User: The target is a DUF2007 domain-containing protein from Sphingomonas.

Target sequence: MSLIELARFPDRILGELARGRLAADGIEAELFDEGFGALGLGVMGGVRLMVAPRDVAAAGEALGIQPDGADE

Starting minibinder: NPPPVDLTPPARSLDPEERRILARVYRVFRENPTARDVAELLRLVRKALRKSAGNPELRFMYRLIRDFLERKLRRARRREAGGGGAAAAQ

Structure prediction before any mutation:
Amino acid sequence: MSLIELARFPDRILGELARGRLAADGIEAELFDEGFGALGLGVMGGVRLMVAPRDVAAAGEALGIQPDGADE
Amino acid sequence: NPPPVDLTPPARSLDPEERRILARVYRVFRENPTARDVAELLRLVRKALRKSAGNPELRFMYRLIRDFLERKLRRARRREAGGGGAAAAQ
């Protein structure tokens, strides 16, 4: 139930791709708007990728955003 | 509880070419274009990934897009070769 923000994306498609990639690994994720879309400001399409805390390590590994730089 | 990871991509640092790539990726994500269209975009994304060396946020973005396009390309090729490909290839 409790979700935490794993990443933010400036473009909705990036969030959708990340969610789809996590889904391919069986990790549930949600996309939350940053709040400006509902305010009628128009162009603020930023999204927050939300995962369960227990999934943070696996999700980071799947997306290649681990702080450890394993790909380096 | 592992700590939250804050890897917010730099929303405003994308150059116009990178933004154009994202727009094309959006079409691929939504519309399921031909394998040729996906392969062309994948080539562009691979170049962008190389250009993003030294910028972990951009590398993250382009890796995510690359992996998506590779999956889409394989699916599109299977679709065209397995069912539609037989009919289209003649």
């Amino acid at each position: 139930m409790s979700l935490i923000e794993l990443a933010r994306f400036p473009d909705r498609i990036l969030g959708e791709l990340a969610r789809g990639r996590l889904a391919a690994d069986g990790i549930e994720a949600e996309l939350f708007d940053e709040g400006f879309g509902a305010l009628g400001l128009g162009v603020m399409g930023g999204v927050r990728l939300m995962v369960a805390p227990r999934d943070v390590a696996a999700a980071g590994e799947a997306l290649g955003i681990q702080p450890d730089g394993a790909d380096e | 509880n592992p700590p939250p990871v804050d890897l917010t991509p730099p929303a405003r640092s994308l150059d116009p070419e990178e933004r154009r790539i994202l727009a094309r990726v959006y079409r691929v994500f939504r519309e399921n274009p031909t394998a040729r269209d996906v392969a062309e975009l994948l080539r562009l994304v691979r170049k962008a990934l190389r250009k993003s060396a030294g910028n972990p946020e951009l590398r993250f973005m382009y890796r995510l897009i690359r992996d998506f396009l590779e999956r889409k390309l394989r699916r599109a090729r299977r679709r065209e070769a397995g069912g539609g490909g037989a009919a289209a290839a003649q």

Model: All structures and outcomes here are computational, with each verdict coming from a modelled interface rather than an assay.

User: What does P4D do in the first round?

Model: It is predicted to strengthen binding and becomes the reference. The loop proline only grazes target E5, and the aspartate has no lasting contact. The pose shifts, bringing binder L14 against target P10 and ending a like-charge encounter between binder R71 and target R21, so the benefit may be indirect.

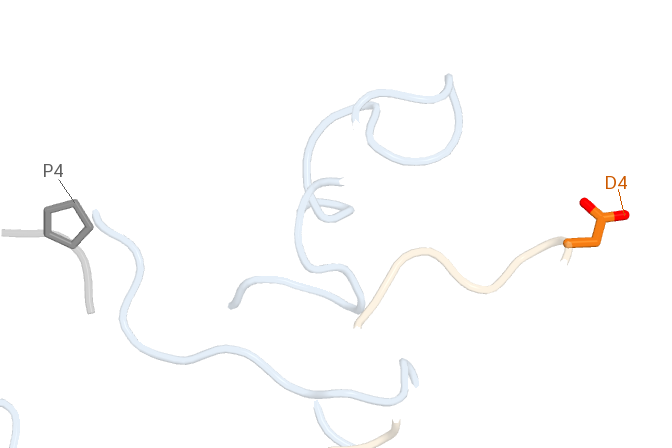
P4D, with the old side chain gray and the new one orange; target residues, blue in close-ups, are too distant to appear. Here and below, any dashes link polar atoms that lie close in one sampled model; the text counts only contacts that most of the models share.

User: What about F60L, in helix 4?

Model: The modelled interface improves, and L60 is kept. Leucine covers the same hydrophobic patch as phenylalanine: target F9, L63 and I65. Its smaller size may let the binder settle differently, since binder Y26 now hydrogen-bonds to target D11 and the backbone of target I13.

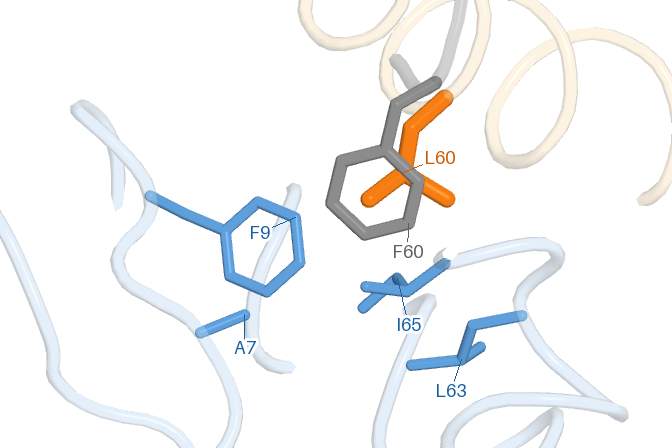
F60L beside target A7, F9, L63 and I65.

User: And N1S/F29Y?

Model: The pair comes out ahead in the prediction and is carried forward. Position 1 has no stable contact either way, and Y29 in helix 2 rests on target I13 and L17 just as phenylalanine does. These contacts neither explain the gain nor single out one replacement.

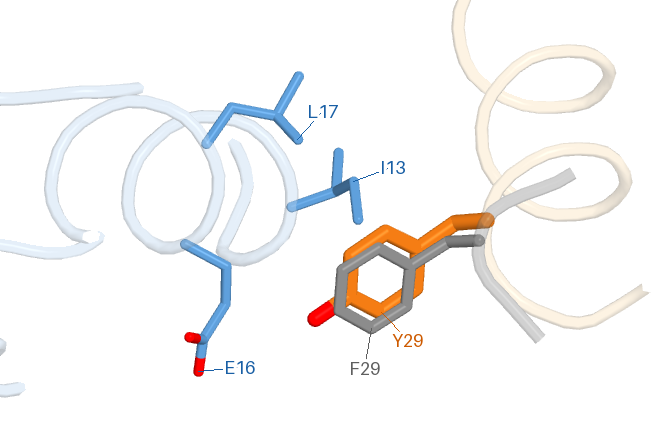
F29Y beside target I13, E16 and L17.

User: How does V5R fare?

Model: Predicted binding is essentially unchanged, so the reference stays. Neither side chain holds the target from this loop position. Binder R63 gains a hydrogen bond to the backbone of target G64, while binder T8 leaves target R8.

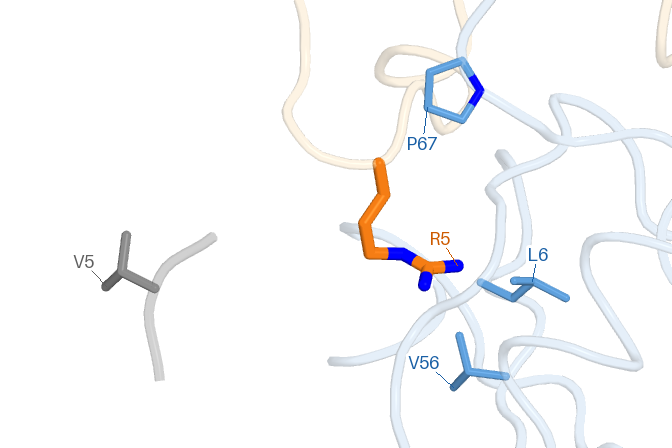
V5R near target L6, V56 and P67.

User: What happens with Y26K, in helix 2?

Model: It comes out level in the prediction, and tyrosine stays. Lysine trades the hydrogen bonds to target D11 and the I13 backbone for a salt bridge with D11, while still lying against I13. A charge pair can apparently stand in for those bonds.

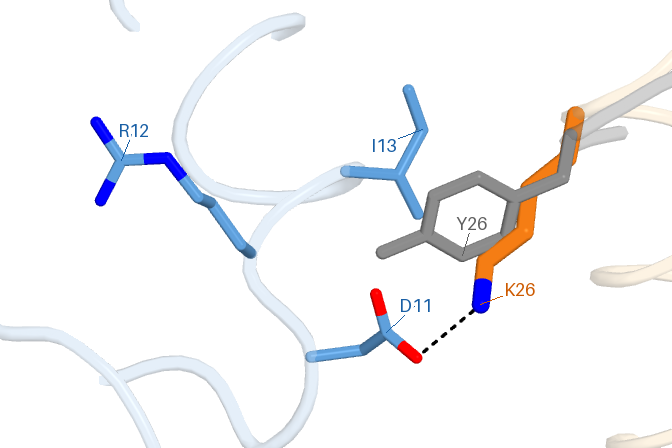
Y26K beside target D11, R12 and I13.

User: And L64I, in helix 4?

Model: It is computed to be unfavorable. Isoleucine adds target L17 and L63 to leucine's contacts with F9 and A18, but the pose moves, and binder T8 and A11 lose their hold on target R8, P10 and E34. Those losses may outweigh the extra packing.

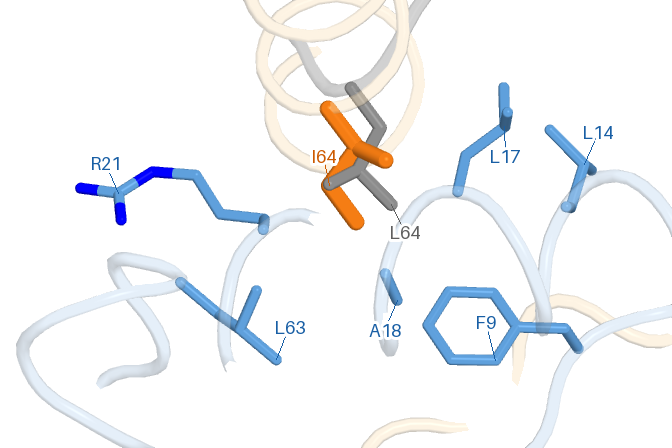
L64I among target F9, L17, A18 and L63.

User: What does R63S/L64Y do?

Model: The modelled interface deteriorates sharply, leaving no reliable pose. In the reference, binder R63 hydrogen-bonds to the backbone of target L63, and binder L64 sits against target F9 and A18. Serine may be too short or tyrosine too bulky, but this round cannot separate them.

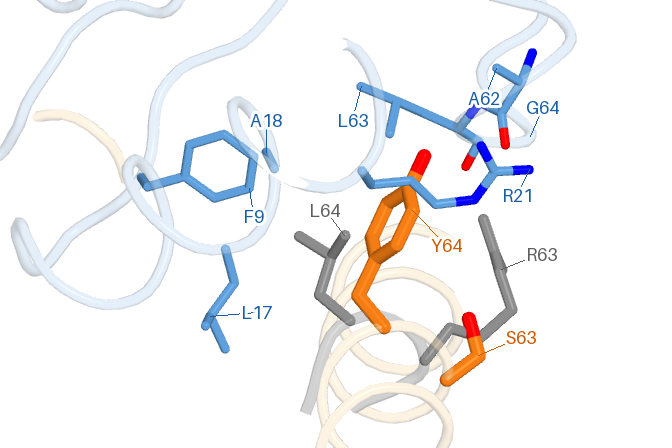
R63S/L64Y laid onto the earlier pose, near target F9, A18 and L63.

User: How about Y26V?

Model: It is predicted to weaken binding. Valine still touches target I13 but loses both hydrogen bonds and all contact with target D11. Since lysine is tolerated, the position seems to need a side chain that can reach and pair with that aspartate.

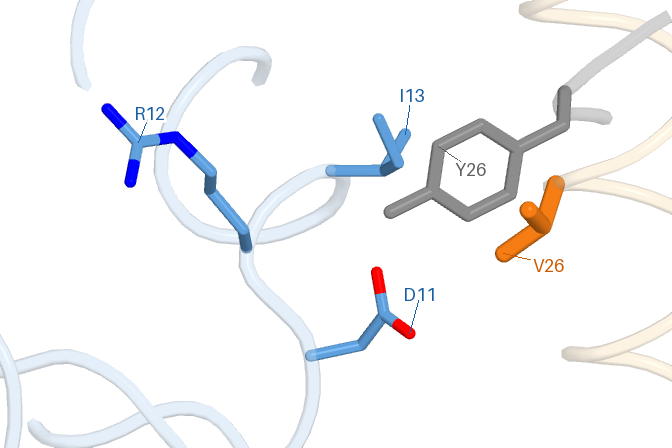
Y26V beside target D11, R12 and I13.

User: And R12Q/F68M?

Model: This pair falls far behind in the prediction. Binder R12 in helix 1 only brushes target P10, while binder F68 in helix 4 packs against target L17. Neither replacement keeps its contact, and the pose shifts. Losing the ring is a plausible cause, though it is not isolated here.

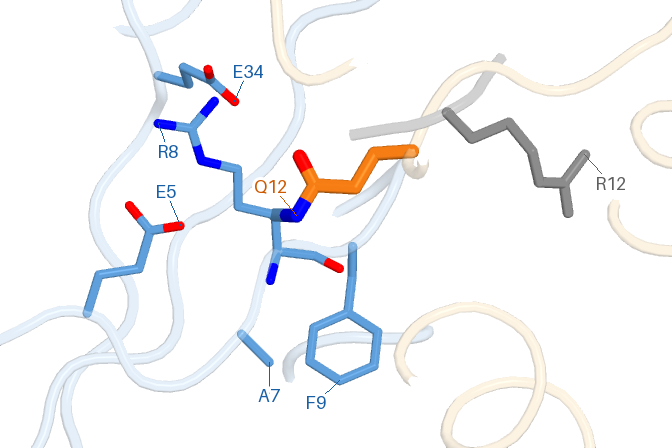
R12Q with target R8, F9 and E34 nearby.

User: What does P9E do, in helix 1?

Model: The modelled interface holds about even, and the reference stays. Glutamate gives up proline's faint contacts with target R8 and E34. In a shifted pose, binder P3 and D4 meet the target strand at E5, L6 and A7, while binder A11, L14 and L22 lose contacts, perhaps cancelling the gain.

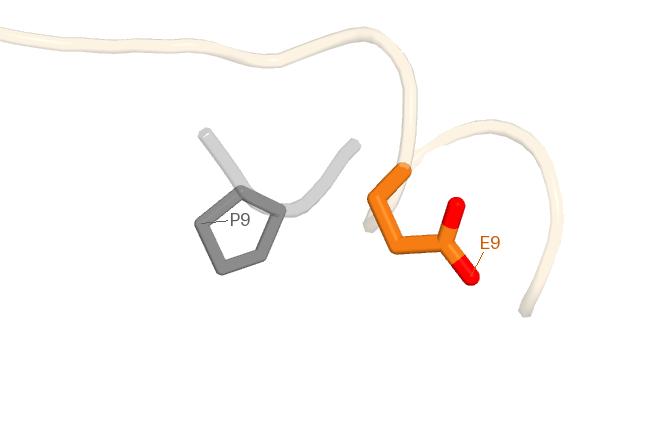
P9E, with no target residue close enough to draw.

User: What about V5R/L64I together?

Model: They are computed to be strongly unfavorable. Binder R5 finds no partner, and I64 again spreads onto target L17 and L63 while the shifted binder loses contacts with target R8, P10 and E34. The contacts do not explain why this is worse than L64I alone.

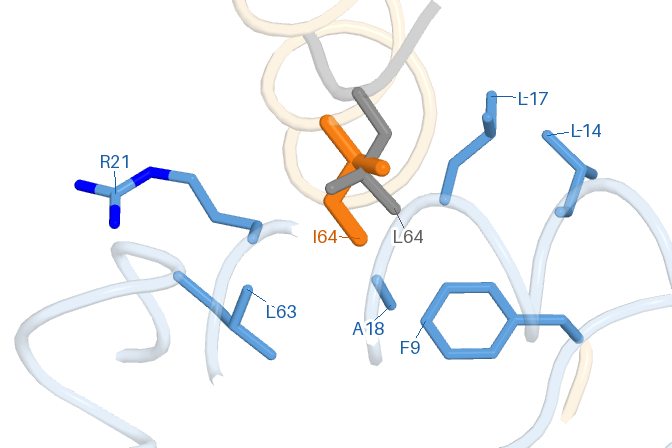
L64I among target F9, L17, A18 and L63.

User: And V25H, in helix 2?

Model: It is predicted to weaken binding greatly, and no dependable pose emerges. Valine only skims target I13 and L17, but a larger, polar ring may fit poorly beside that hydrophobic surface or disturb the binder's own packing.

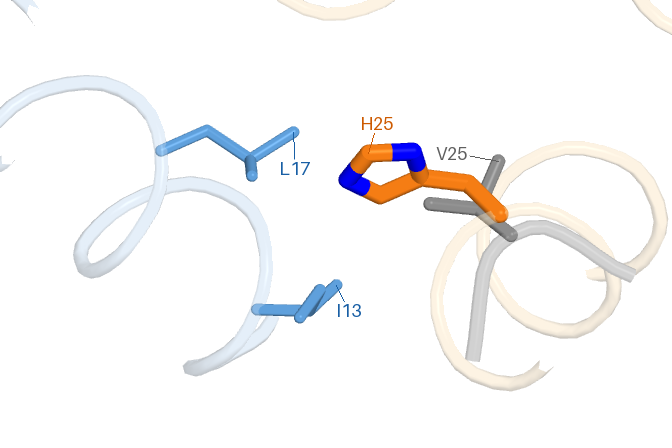
V25H laid onto the earlier pose, near target I13 and L17.

User: How does F68I fare?

Model: It comes out far behind, with no trustworthy pose predicted. Binder F68 lies against target L17, and isoleucine, though hydrophobic, is shorter and branched. Together with the methionine round, this suggests that the ring's reach and flat face matter.

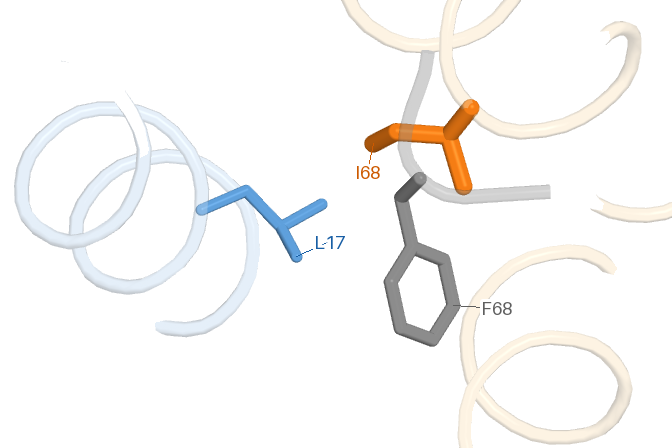
F68I beside target L17.

User: What about V5R/P10L?

Model: The modelled interface improves, making this the new reference. The pose shifts, and binder R5 now forms backbone hydrogen bonds with target L6 and R8, lies against target I65 and makes a salt bridge with target D71. Binder L7 also bonds to the R8 backbone. Binder L10 loses proline's slight contacts with target R8 and E34. Since V5R alone is neutral, removing the rigid proline may let this segment line up along the target strand, though P10L is not tried alone.

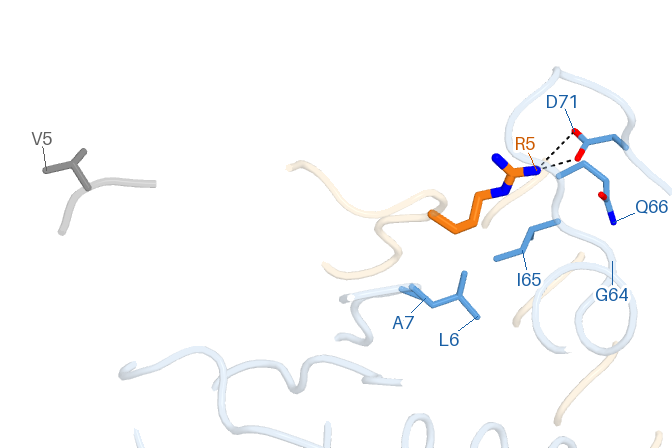
V5R near target L6, I65 and D71.

User: And S52A/L64I?

Model: Predicted binding barely moves, so neither is kept. Loop position 52 stays off the target. Binder I64 retains target F9, L17 and A18, and exchanges leucine's contact with target R21 for one with target L63.

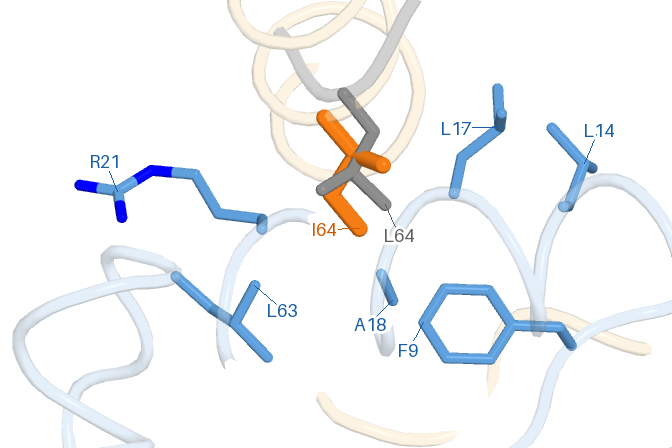
L64I among target F9, L17, A18, R21 and L63.

User: What does L7S/Y26E do?

Model: It is computed to be highly unfavorable. Binder S7 loses leucine's packing on target F9 and its backbone bond to target R8, and neighboring binder R5 and D6 lose contacts too. Binder E26 puts a negative charge beside target D11, where tyrosine makes a hydrogen bond. Either replacement could account for the drop.

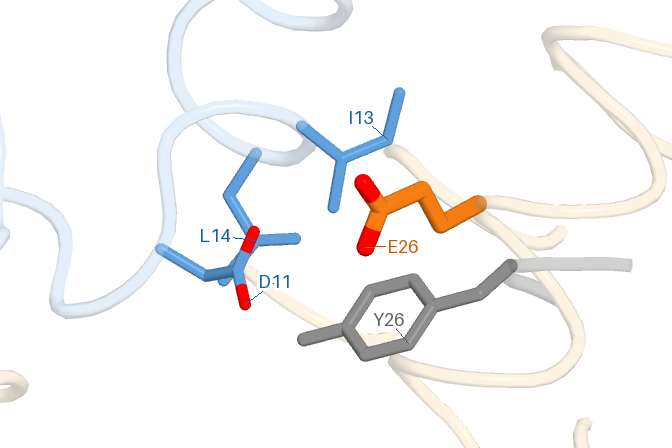
Y26E beside target D11, I13 and L14.

User: How about P3N?

Model: The modelled interface deteriorates. In the reference, this loop proline rests on target E5, A7 and R8, whereas asparagine makes no lasting contact. The compact ring probably helps hold the binder's N-terminus against the strand.

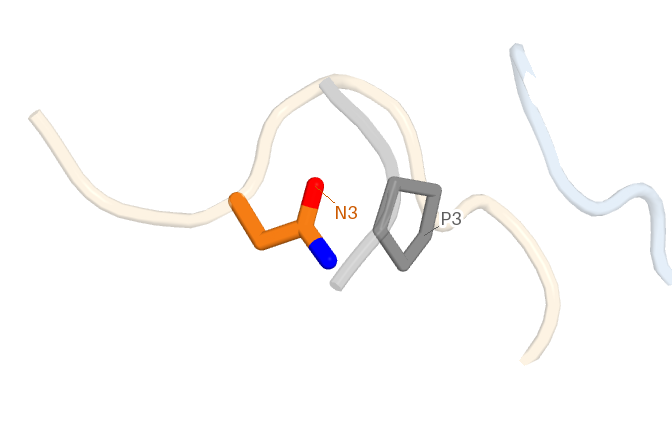
P3N, with no target residue close enough to draw.

User: And E57Q, in helix 4?

Model: It makes no real difference to the prediction and is not kept. Neither side chain engages the target, so the lost charge appears unimportant.

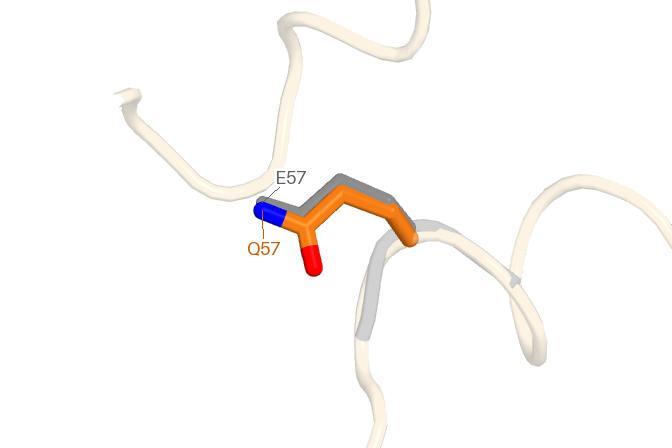
E57Q, with no target residue close enough to draw.

User: What does L64I do alone on this reference?

Model: It comes out even in the prediction, and leucine stays. Isoleucine again swaps target R21 for L63, while binder D4 and L60 gain contact with target I65. Its earlier penalty is gone, perhaps because the N-terminal segment is now better anchored.

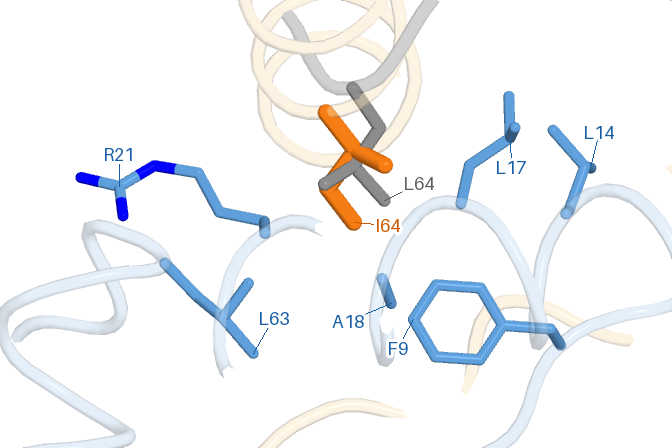
L64I among target F9, L17, A18, R21 and L63.

User: Which design is best overall?

Model: The one carrying N1S/P4D/V5R/P10L/F29Y/F60L, which has a confidently modelled interface and comes out far ahead of the start in the prediction.

Final sequence: SPPDRDLTPLARSLDPEERRILARVYRVYRENPTARDVAELLRLVRKALRKSAGNPELRLMYRLIRDFLERKLRRARRREAGGGGAAAAQ

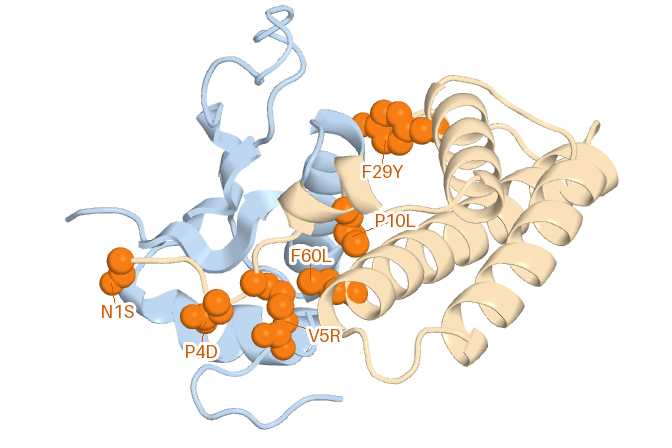
The final complex, with the target pale blue, the binder pale orange and the changed side chains as orange spheres.

User: What does this target want from a binder?

Model: The predictions favor an N-terminal segment running along the target strand from E5 to F9. Binder D4, R5 and L7 supply backbone hydrogen bonds, P3 and L7 provide nonpolar packing, and R5 pairs with target D71.

They also favor hydrophobic cover for target F9, I13, L14, L17, A18 and L63. That comes from leucine at binder 60, leucine or, in this pose, isoleucine at 64, binder M61 and I65, and aromatic rings at 29 and 68. Around this patch, binder 26 does best with a long partner for target D11, such as tyrosine or lysine, while binder R63 and D67 form salt bridges with target E72 and R21.

The modelled results argue against asparagine at binder 3, histidine at 25, valine at 26 and isoleucine at 68. Serine at 7 or 63, glutamate at 26, tyrosine at 64, glutamine at 12 and methionine at 68 are also suspect, though each is seen only as part of a pair.